# Shaping a minibinder against a Clp R domain

We start with a largely helical minibinder of 93 residues that has no reliably predicted way of sitting on its target, a Clp R domain-containing protein from an Armatimonadota bacterium.

Here is the target: MMWTKFTRRARRAVFFTQEEASRMGQNDVGPEHLLLGLMREQDTAASYVLRQIRIAPQEIRAAVEKASTPDDPRAGRDAQLKLEAKRAIDLAYDETLHLGQSVINTGHILLGILREGGIAAQVLQRNGVALDSARTALRKFDSEGNSEE

And here is the starting binder: MFKEFALELIERYEKRAKSGDKKIIKKYLKVLFNLSKYTQNSKDKEFKESIADKAGDFAVDNDEIFFALKIIDNYEELIEAIKNGKEIDIDED

Backbone model:
Amino acid sequence: MMWTKFTRRARRAVFFTQEEASRMGQNDVGPEHLLLGLMREQDTAASYVLRQIRIAPQEIRAAVEKASTPDDPRAGRDAQLKLEAKRAIDLAYDETLHLGQSVINTGHILLGILREGGIAAQVLQRNGVALDSARTALRKFDSEGNSEE
Amino acid sequence: MFKEFALELIERYEKRAKSGDKKIIKKYLKVLFNLSKYTQNSKDKEFKESIADKAGDFAVDNDEIFFALKIIDNYEELIEAIKNGKEIDIDED
């Protein structure tokens, strides 16, 4: 996976998805863990989008945890990205193409999660984060001259 | 006591990791990941956040973003050793 196309904050968020999966008793990383990784990073494009929509990150975390069921324990095995998480990341890249951008930030990952349409997207939608609203907020982030490290 | 011993262990790893030794870098990331997990619910928010920041920054700085190869590798042994101030040989496999 070409991490050089990601912002520093996006790479940190992706790194932390592993810890989020472990904390939830999950063996592998899904889009819900990507979402929780994004919620750990402050002062990001994703956090800007959520503030514009007036969504508290702790509400999203609680909803993801409530919707999840622990896997059977698995000792000594490496976690892997599930197909759904890989698809969310591919869709994040696709969002950069629509915007004429070449670097994937946390806002693009949030849009990718919403487009993937799985449990993380459902949690976001039930809590008021719609794809079109998130895109508009991300365009506003860019138009105001903001950047993500 | 845990905080002091953990910070001493971190300092030792950071000094050794400057050499660029990939084994030490990966071991340090495992230690930081385990500490971040252990301190997740700590009342000491500054300590907890410091550990998380070190782990995230070190992973990015060393291009080890998806070092999720073993989430729980010697976790209980490591944590207990730190709790008791046991000397940990950072060069041992």

All structures and binding changes come from a computational model judging predicted interfaces, and none is measured. Each step makes two swaps in the binder and is compared with the reference, the best design so far.

## The binder's helices

We begin with A55R+V60P, which in this model appears to leave the binder worse at binding. Both positions lie in helix 3, which proline may disrupt, but neither design docks clearly enough to check contacts.

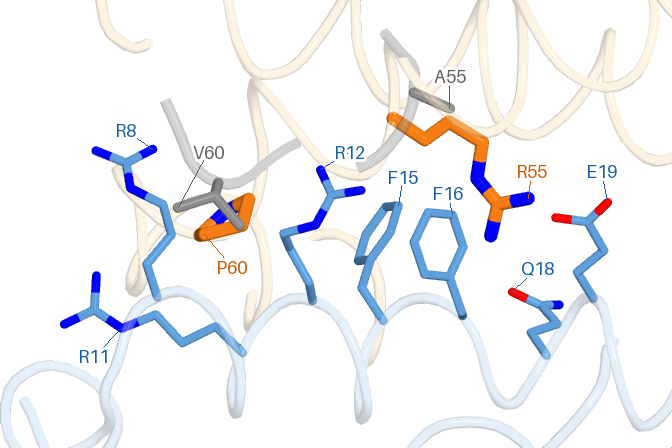
A55R and V60P near target R11, R12 and F15, with old side chains gray, new ones orange and target residues blue. The close-ups each come from a single predicted structure, whose polar contacts are dashed; the discussion ignores those that don't recur across predictions.

For A55E+F67E, the predicted interface binds worse. Two hydrophobic side chains, in helices 3 and 4, become acidic. That may remove useful packing surface, though the placement remains uncertain.

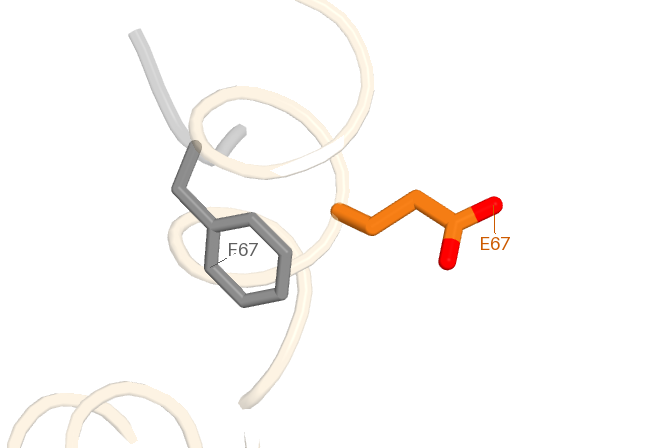
F67E, with the old binder laid onto the new pose and no target residue near enough to draw.

Next comes V60I+F66L, and the computed verdict is an impaired binder. Both swaps change shape while staying hydrophobic, and we have no dependable contacts to explain the loss.

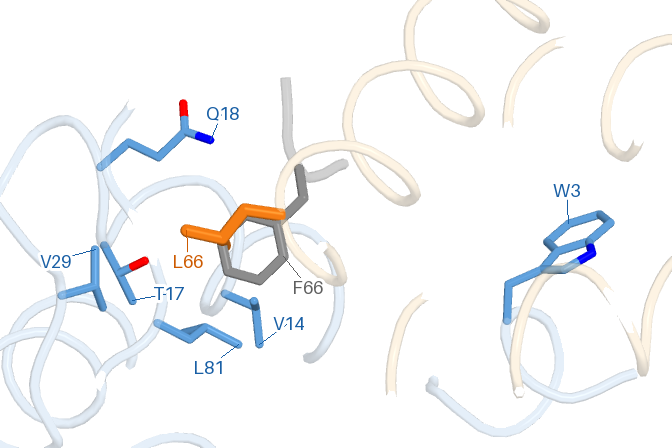
F66L with target W3, V14, Q18 and L81.

Under F33H+K37E, predicted affinity moves downward. Helix 2 takes a more polar ring and a reversed charge, and the binder still does not settle. The starting design remains our reference.

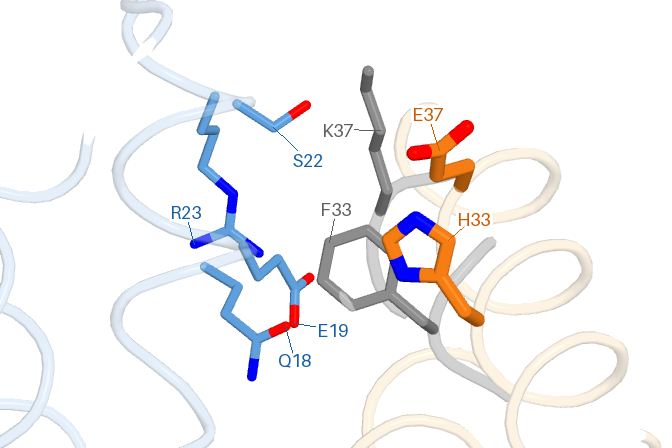
F33H and K37E with target Q18, E19, S22 and R23.

Q40Y+L69F makes for a far better binder in the model, and now we have a defined pose. In helix 2, the new Y40 rests against target R23 and R40 and hydrogen-bonds to target R61. The binder's loop residue F69 only grazes target Q18, R77, D78 and A79. Tyrosine's ring and hydroxyl plausibly suit an arginine-rich patch, but we cannot separate the two swaps. Both carry forward.

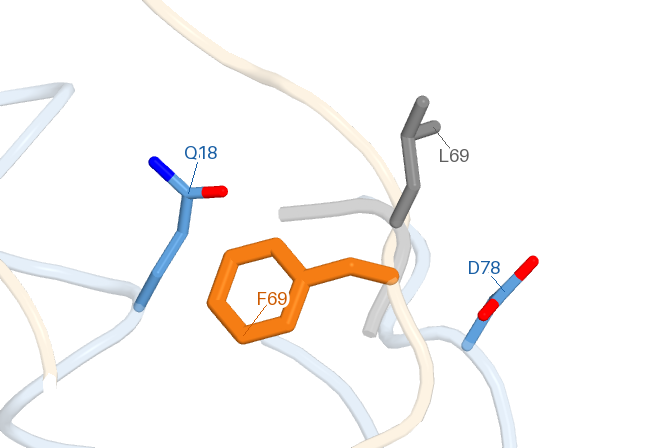
L69F with target Q18 and D78.

## Along the target helix from R12 to S22

A52V+Y75A appears to leave the modelled binder far worse at binding, with no clear placement. In the reference, A52 of helix 3 lies against target F16, while Y75 of helix 5 makes no lasting target contact. Valine may crowd the interface, or losing the tyrosine may weaken the binder's fold.

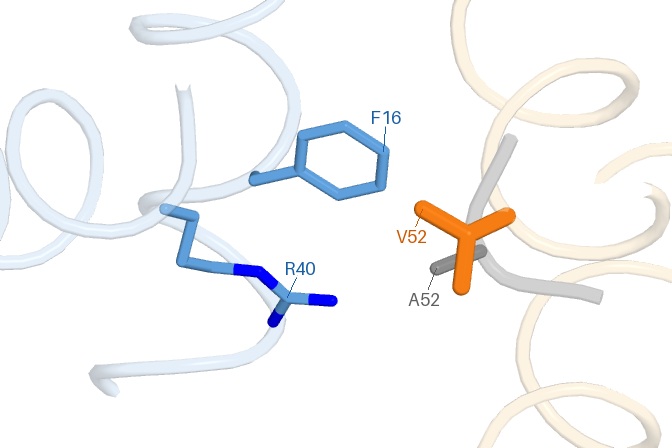
A52V with target F16 and R40.

With L29F+D53E, the interface is predicted to bind far worse. Binder L29 had packed against target F15, and binder D53 had formed a salt bridge with target R12. Now the docking is uncertain. Glutamate keeps the charge, so if that swap is responsible, reach and geometry probably matter.

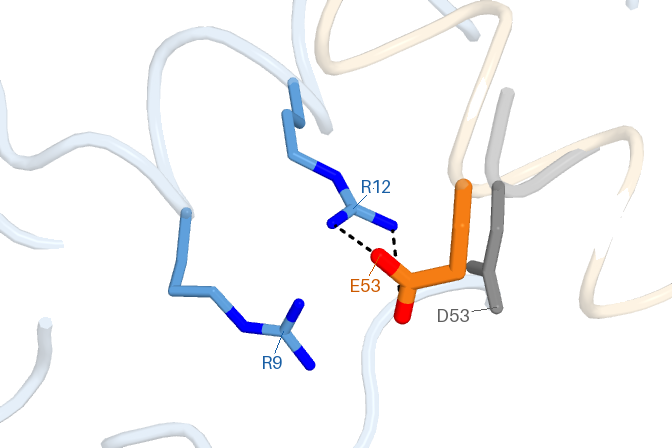
D53E with target R9 and R12.

For S36Q+I65L, the computed verdict is a severely impaired binder without a settled pose. The reference's S36 hydrogen-bonds to target E19, and its I65 nestles against target W3, R11 and V14, with a backbone hydrogen bond to target Q18. A longer polar group or different branching could spoil that fit.

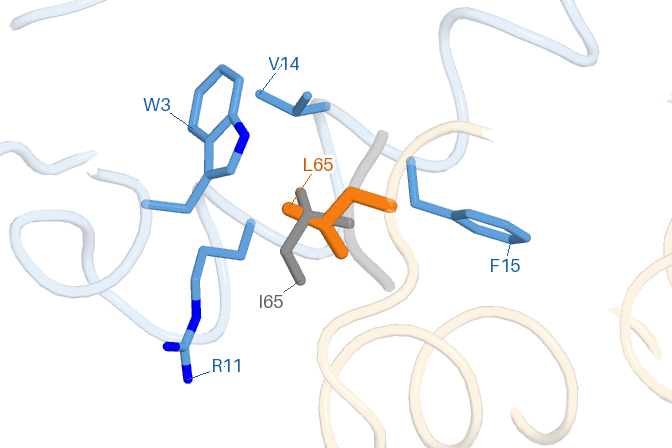
I65L with target W3, R11, V14 and F15.

Under S36H+D53Y, expected affinity falls sharply and the pose again becomes unreliable. Rings replace the small polar partners of target E19 and R12, and tyrosine cannot supply aspartate's negative charge.

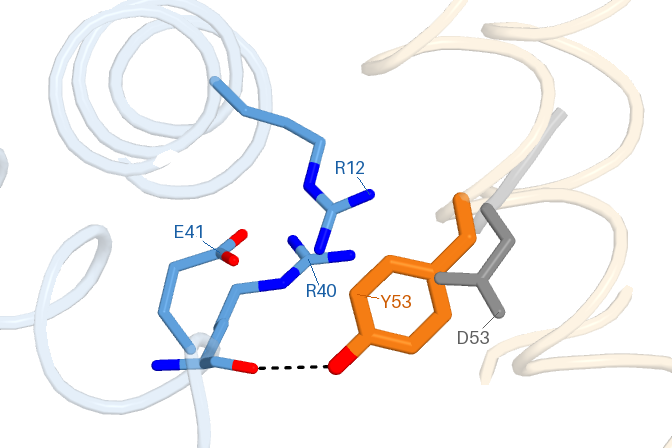
D53Y with target R12, R40 and E41.

K37H+F67H makes for a far worse predicted binder. Binder K37 lay along target E19 and S22, hydrogen-bonding to the serine, whereas histidine just brushes the glutamate. Binder position 67 keeps its backbone hydrogen bond to target Q18 but stops packing against that residue and target F15. A new contact between binder A68 and target A79 apparently cannot compensate.

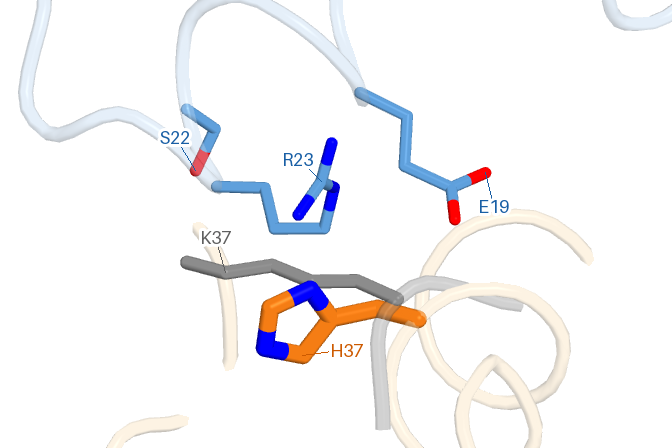
K37H with target E19, S22 and R23.

## Around target W3 and E19

In this model, L29F+D63Y appears to leave the binder better at binding. In helix 4, D63 had no steady partner, and the tyrosine now reaches target M1 and W3. Binder F29 touches target F15 more lightly than leucine did.

The pose also shifts. Binder L32 meets target F15, while binder A52 packs against target R12 and binder E49 forms a salt bridge with it. Binder K37 lets go of target S22, and binder Y40 of target R23. Covering hydrophobic surface with a ring could explain the gain, although neither swap is isolated. We do learn that L29F can be tolerated, which casts more suspicion on its earlier partner, D53E. This is our new reference.

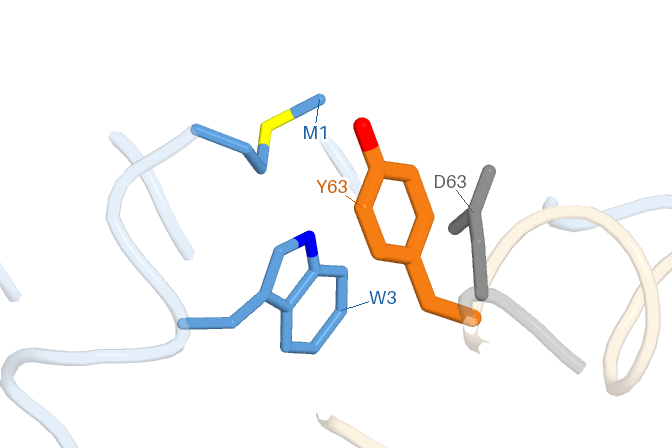
D63Y with target M1 and W3, the old binder laid onto the new pose.

For Y40R+I71P, the modelled interface binds better. Binder Y40 had leaned on the target's own R40. The new arginine forms a salt bridge with target E19, though it sits close to the like charge of target R40. In the binder's loop, P71 only skims target Q18, where isoleucine had packed. Binder Y63 also loses target M1, and binder K70 loses a hydrogen bond to target N27. Perhaps the salt bridge outweighs these costs, or proline steadies the loop. Both swaps join the reference.

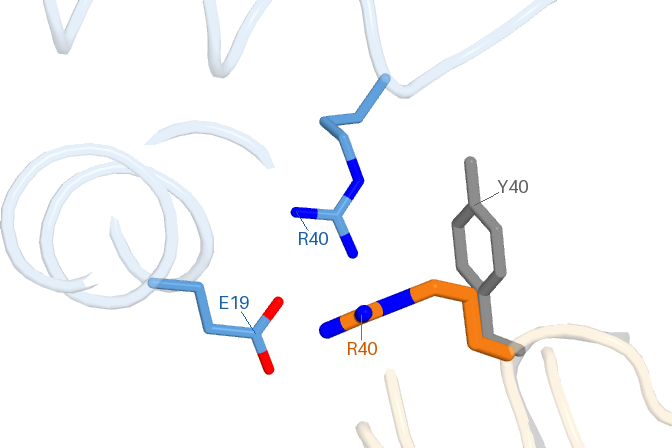
Y40R with target E19 and R40.

## The binder's loops and the face around target F15

Now take I72S+I90L, where the computed verdict is a roughly equivalent binder. Neither loop position holds a target contact before or after, which fits that result. We keep the reference.

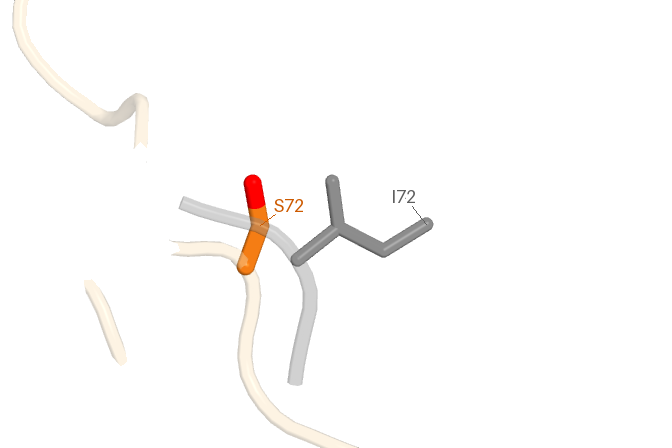
I72S, with no target residue near enough to draw.

Under S36K+F67R, predicted affinity drops steeply and no clear pose remains. In the reference, F67 now sits among target W3, V14, V29 and L81, its backbone bonded to that of target Q80. Binder S36 touches target F15 and hydrogen-bonds to target E19. Arginine probably suits the hydrophobic pocket poorly, and lysine may be too long for the serine's place.

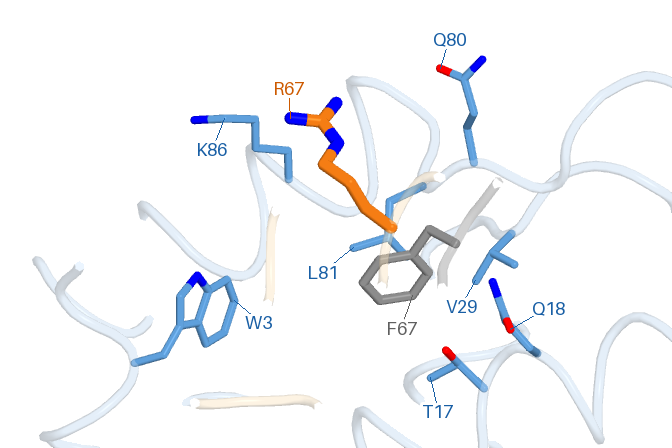
F67R with target W3, V29, Q80 and L81.

F33Y+A68Q makes for an essentially unchanged binder in the model, so the reference stands. Binder F33 covered target F15, Q18 and E19. Tyrosine keeps only the glutamate, to which binder S36 loses its hydrogen bond. Binder position 68 retains its backbone pairing with target A79, which needs no particular side chain. The contacts do not explain why the losses cost so little.

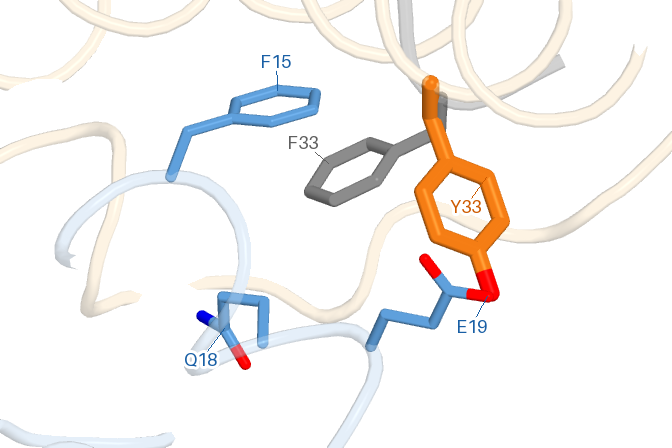
F33Y with target F15, Q18 and E19.

D53E+A55L appears to leave the modelled binder far worse at binding, and its placement uncertain. Binder D53 had touched target R8 and bridged to target R12, while binder A55 lay against target F15. Both swaps lengthen side chains on helix 3, which may have little room to spare.

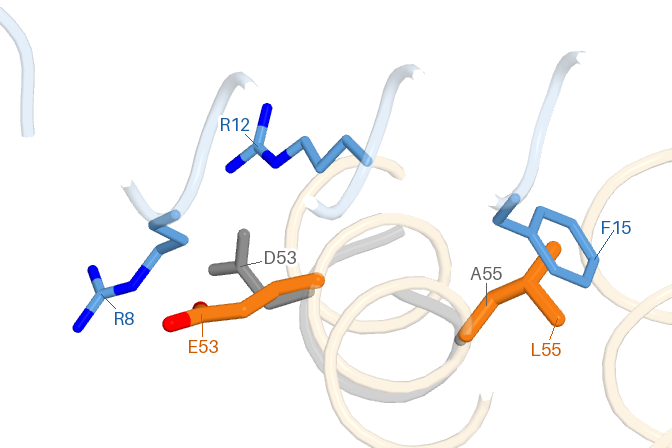
D53E and A55L with target R8, R12 and F15, the variant laid onto the earlier design's pose.

With A55L+Y63L, the interface is expected to bind far worse. Binder L55 still meets target F15, but the pose shifts, and binder position 63 trades target W3 for target M2 and I89. Helix 3 gains contacts with target R8, R11 and F15. Meanwhile binder L32 and F33 leave target F15, and binder S36 loses its bond to target E19. The larger residue at 55 may displace helix 2, though losing the tyrosine could matter too.

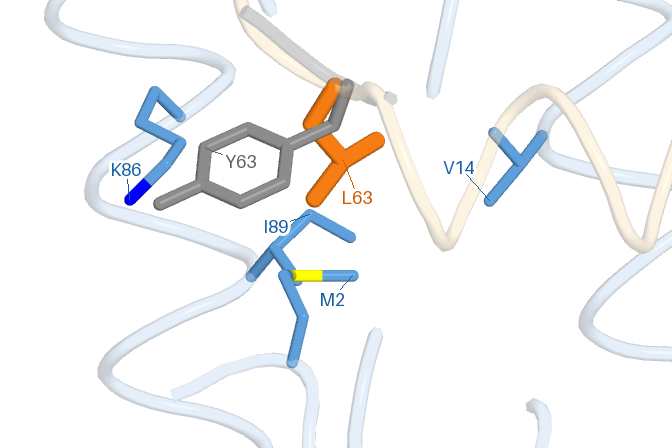
Y63L with target M2, V14, K86 and I89, the old binder laid onto the new pose.

For F33L+F66Q, the computed verdict is a greatly impaired binder. Binder L33 keeps target F15 but loses target Q18 and E19. Binder F66 had covered target V14, F15 and Q18, whereas glutamine scarcely reaches the last of these. The pose shifts, breaking backbone hydrogen bonds from binder F67 to target Q80 and from binder positions 66 and 69 to target Q18. The rings may help hold that backbone in place.

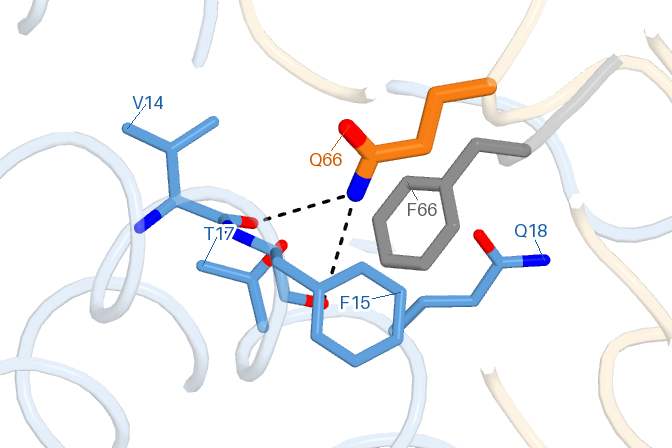
F66Q with target V14, F15, T17 and Q18.

## The whole interface

The best design comes from the Y40R+I71P step and differs from the start by L29F+Q40R+D63Y+L69F+I71P. It has a confidently modelled interface and is predicted to bind far better than the start.

Here is its sequence: MFKEFALELIERYEKRAKSGDKKIIKKYFKVLFNLSKYTRNSKDKEFKESIADKAGDFAVDNYEIFFAFKPIDNYEELIEAIKNGKEIDIDED

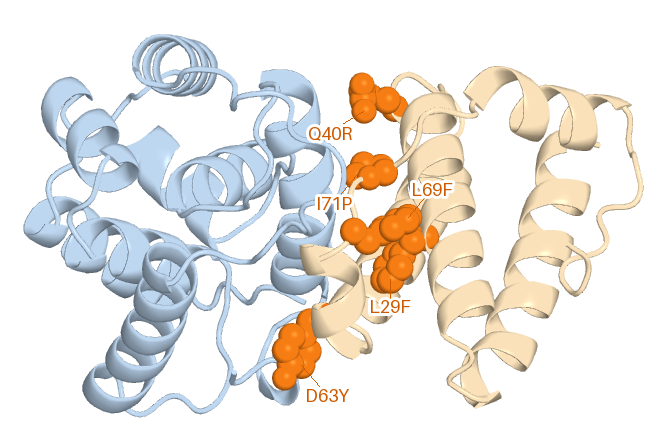
The final complex, with the target pale blue, the binder pale orange and side chains that differ from the start as orange spheres.

So what does this target want? The predictions favor a hydrophobic center. Binder L32, F33, A55, A59 and F66 surround target F15, while binder V60, Y63 and F67 gather at target W3. Alongside, binder positions 66 to 69 make backbone hydrogen bonds to target Q18, A79 and Q80.

Around that center, they favor matched polar partners: binder D53 and D57 for target R12 and R11, and binder S36 and R40 for target E19.

Because the swaps come in pairs, each warning is an inference. Still, the predictions argue against enlarging binder S36, A52 or A55, replacing binder D53 even with glutamate, or giving up the phenylalanines at binder positions 66 and 67.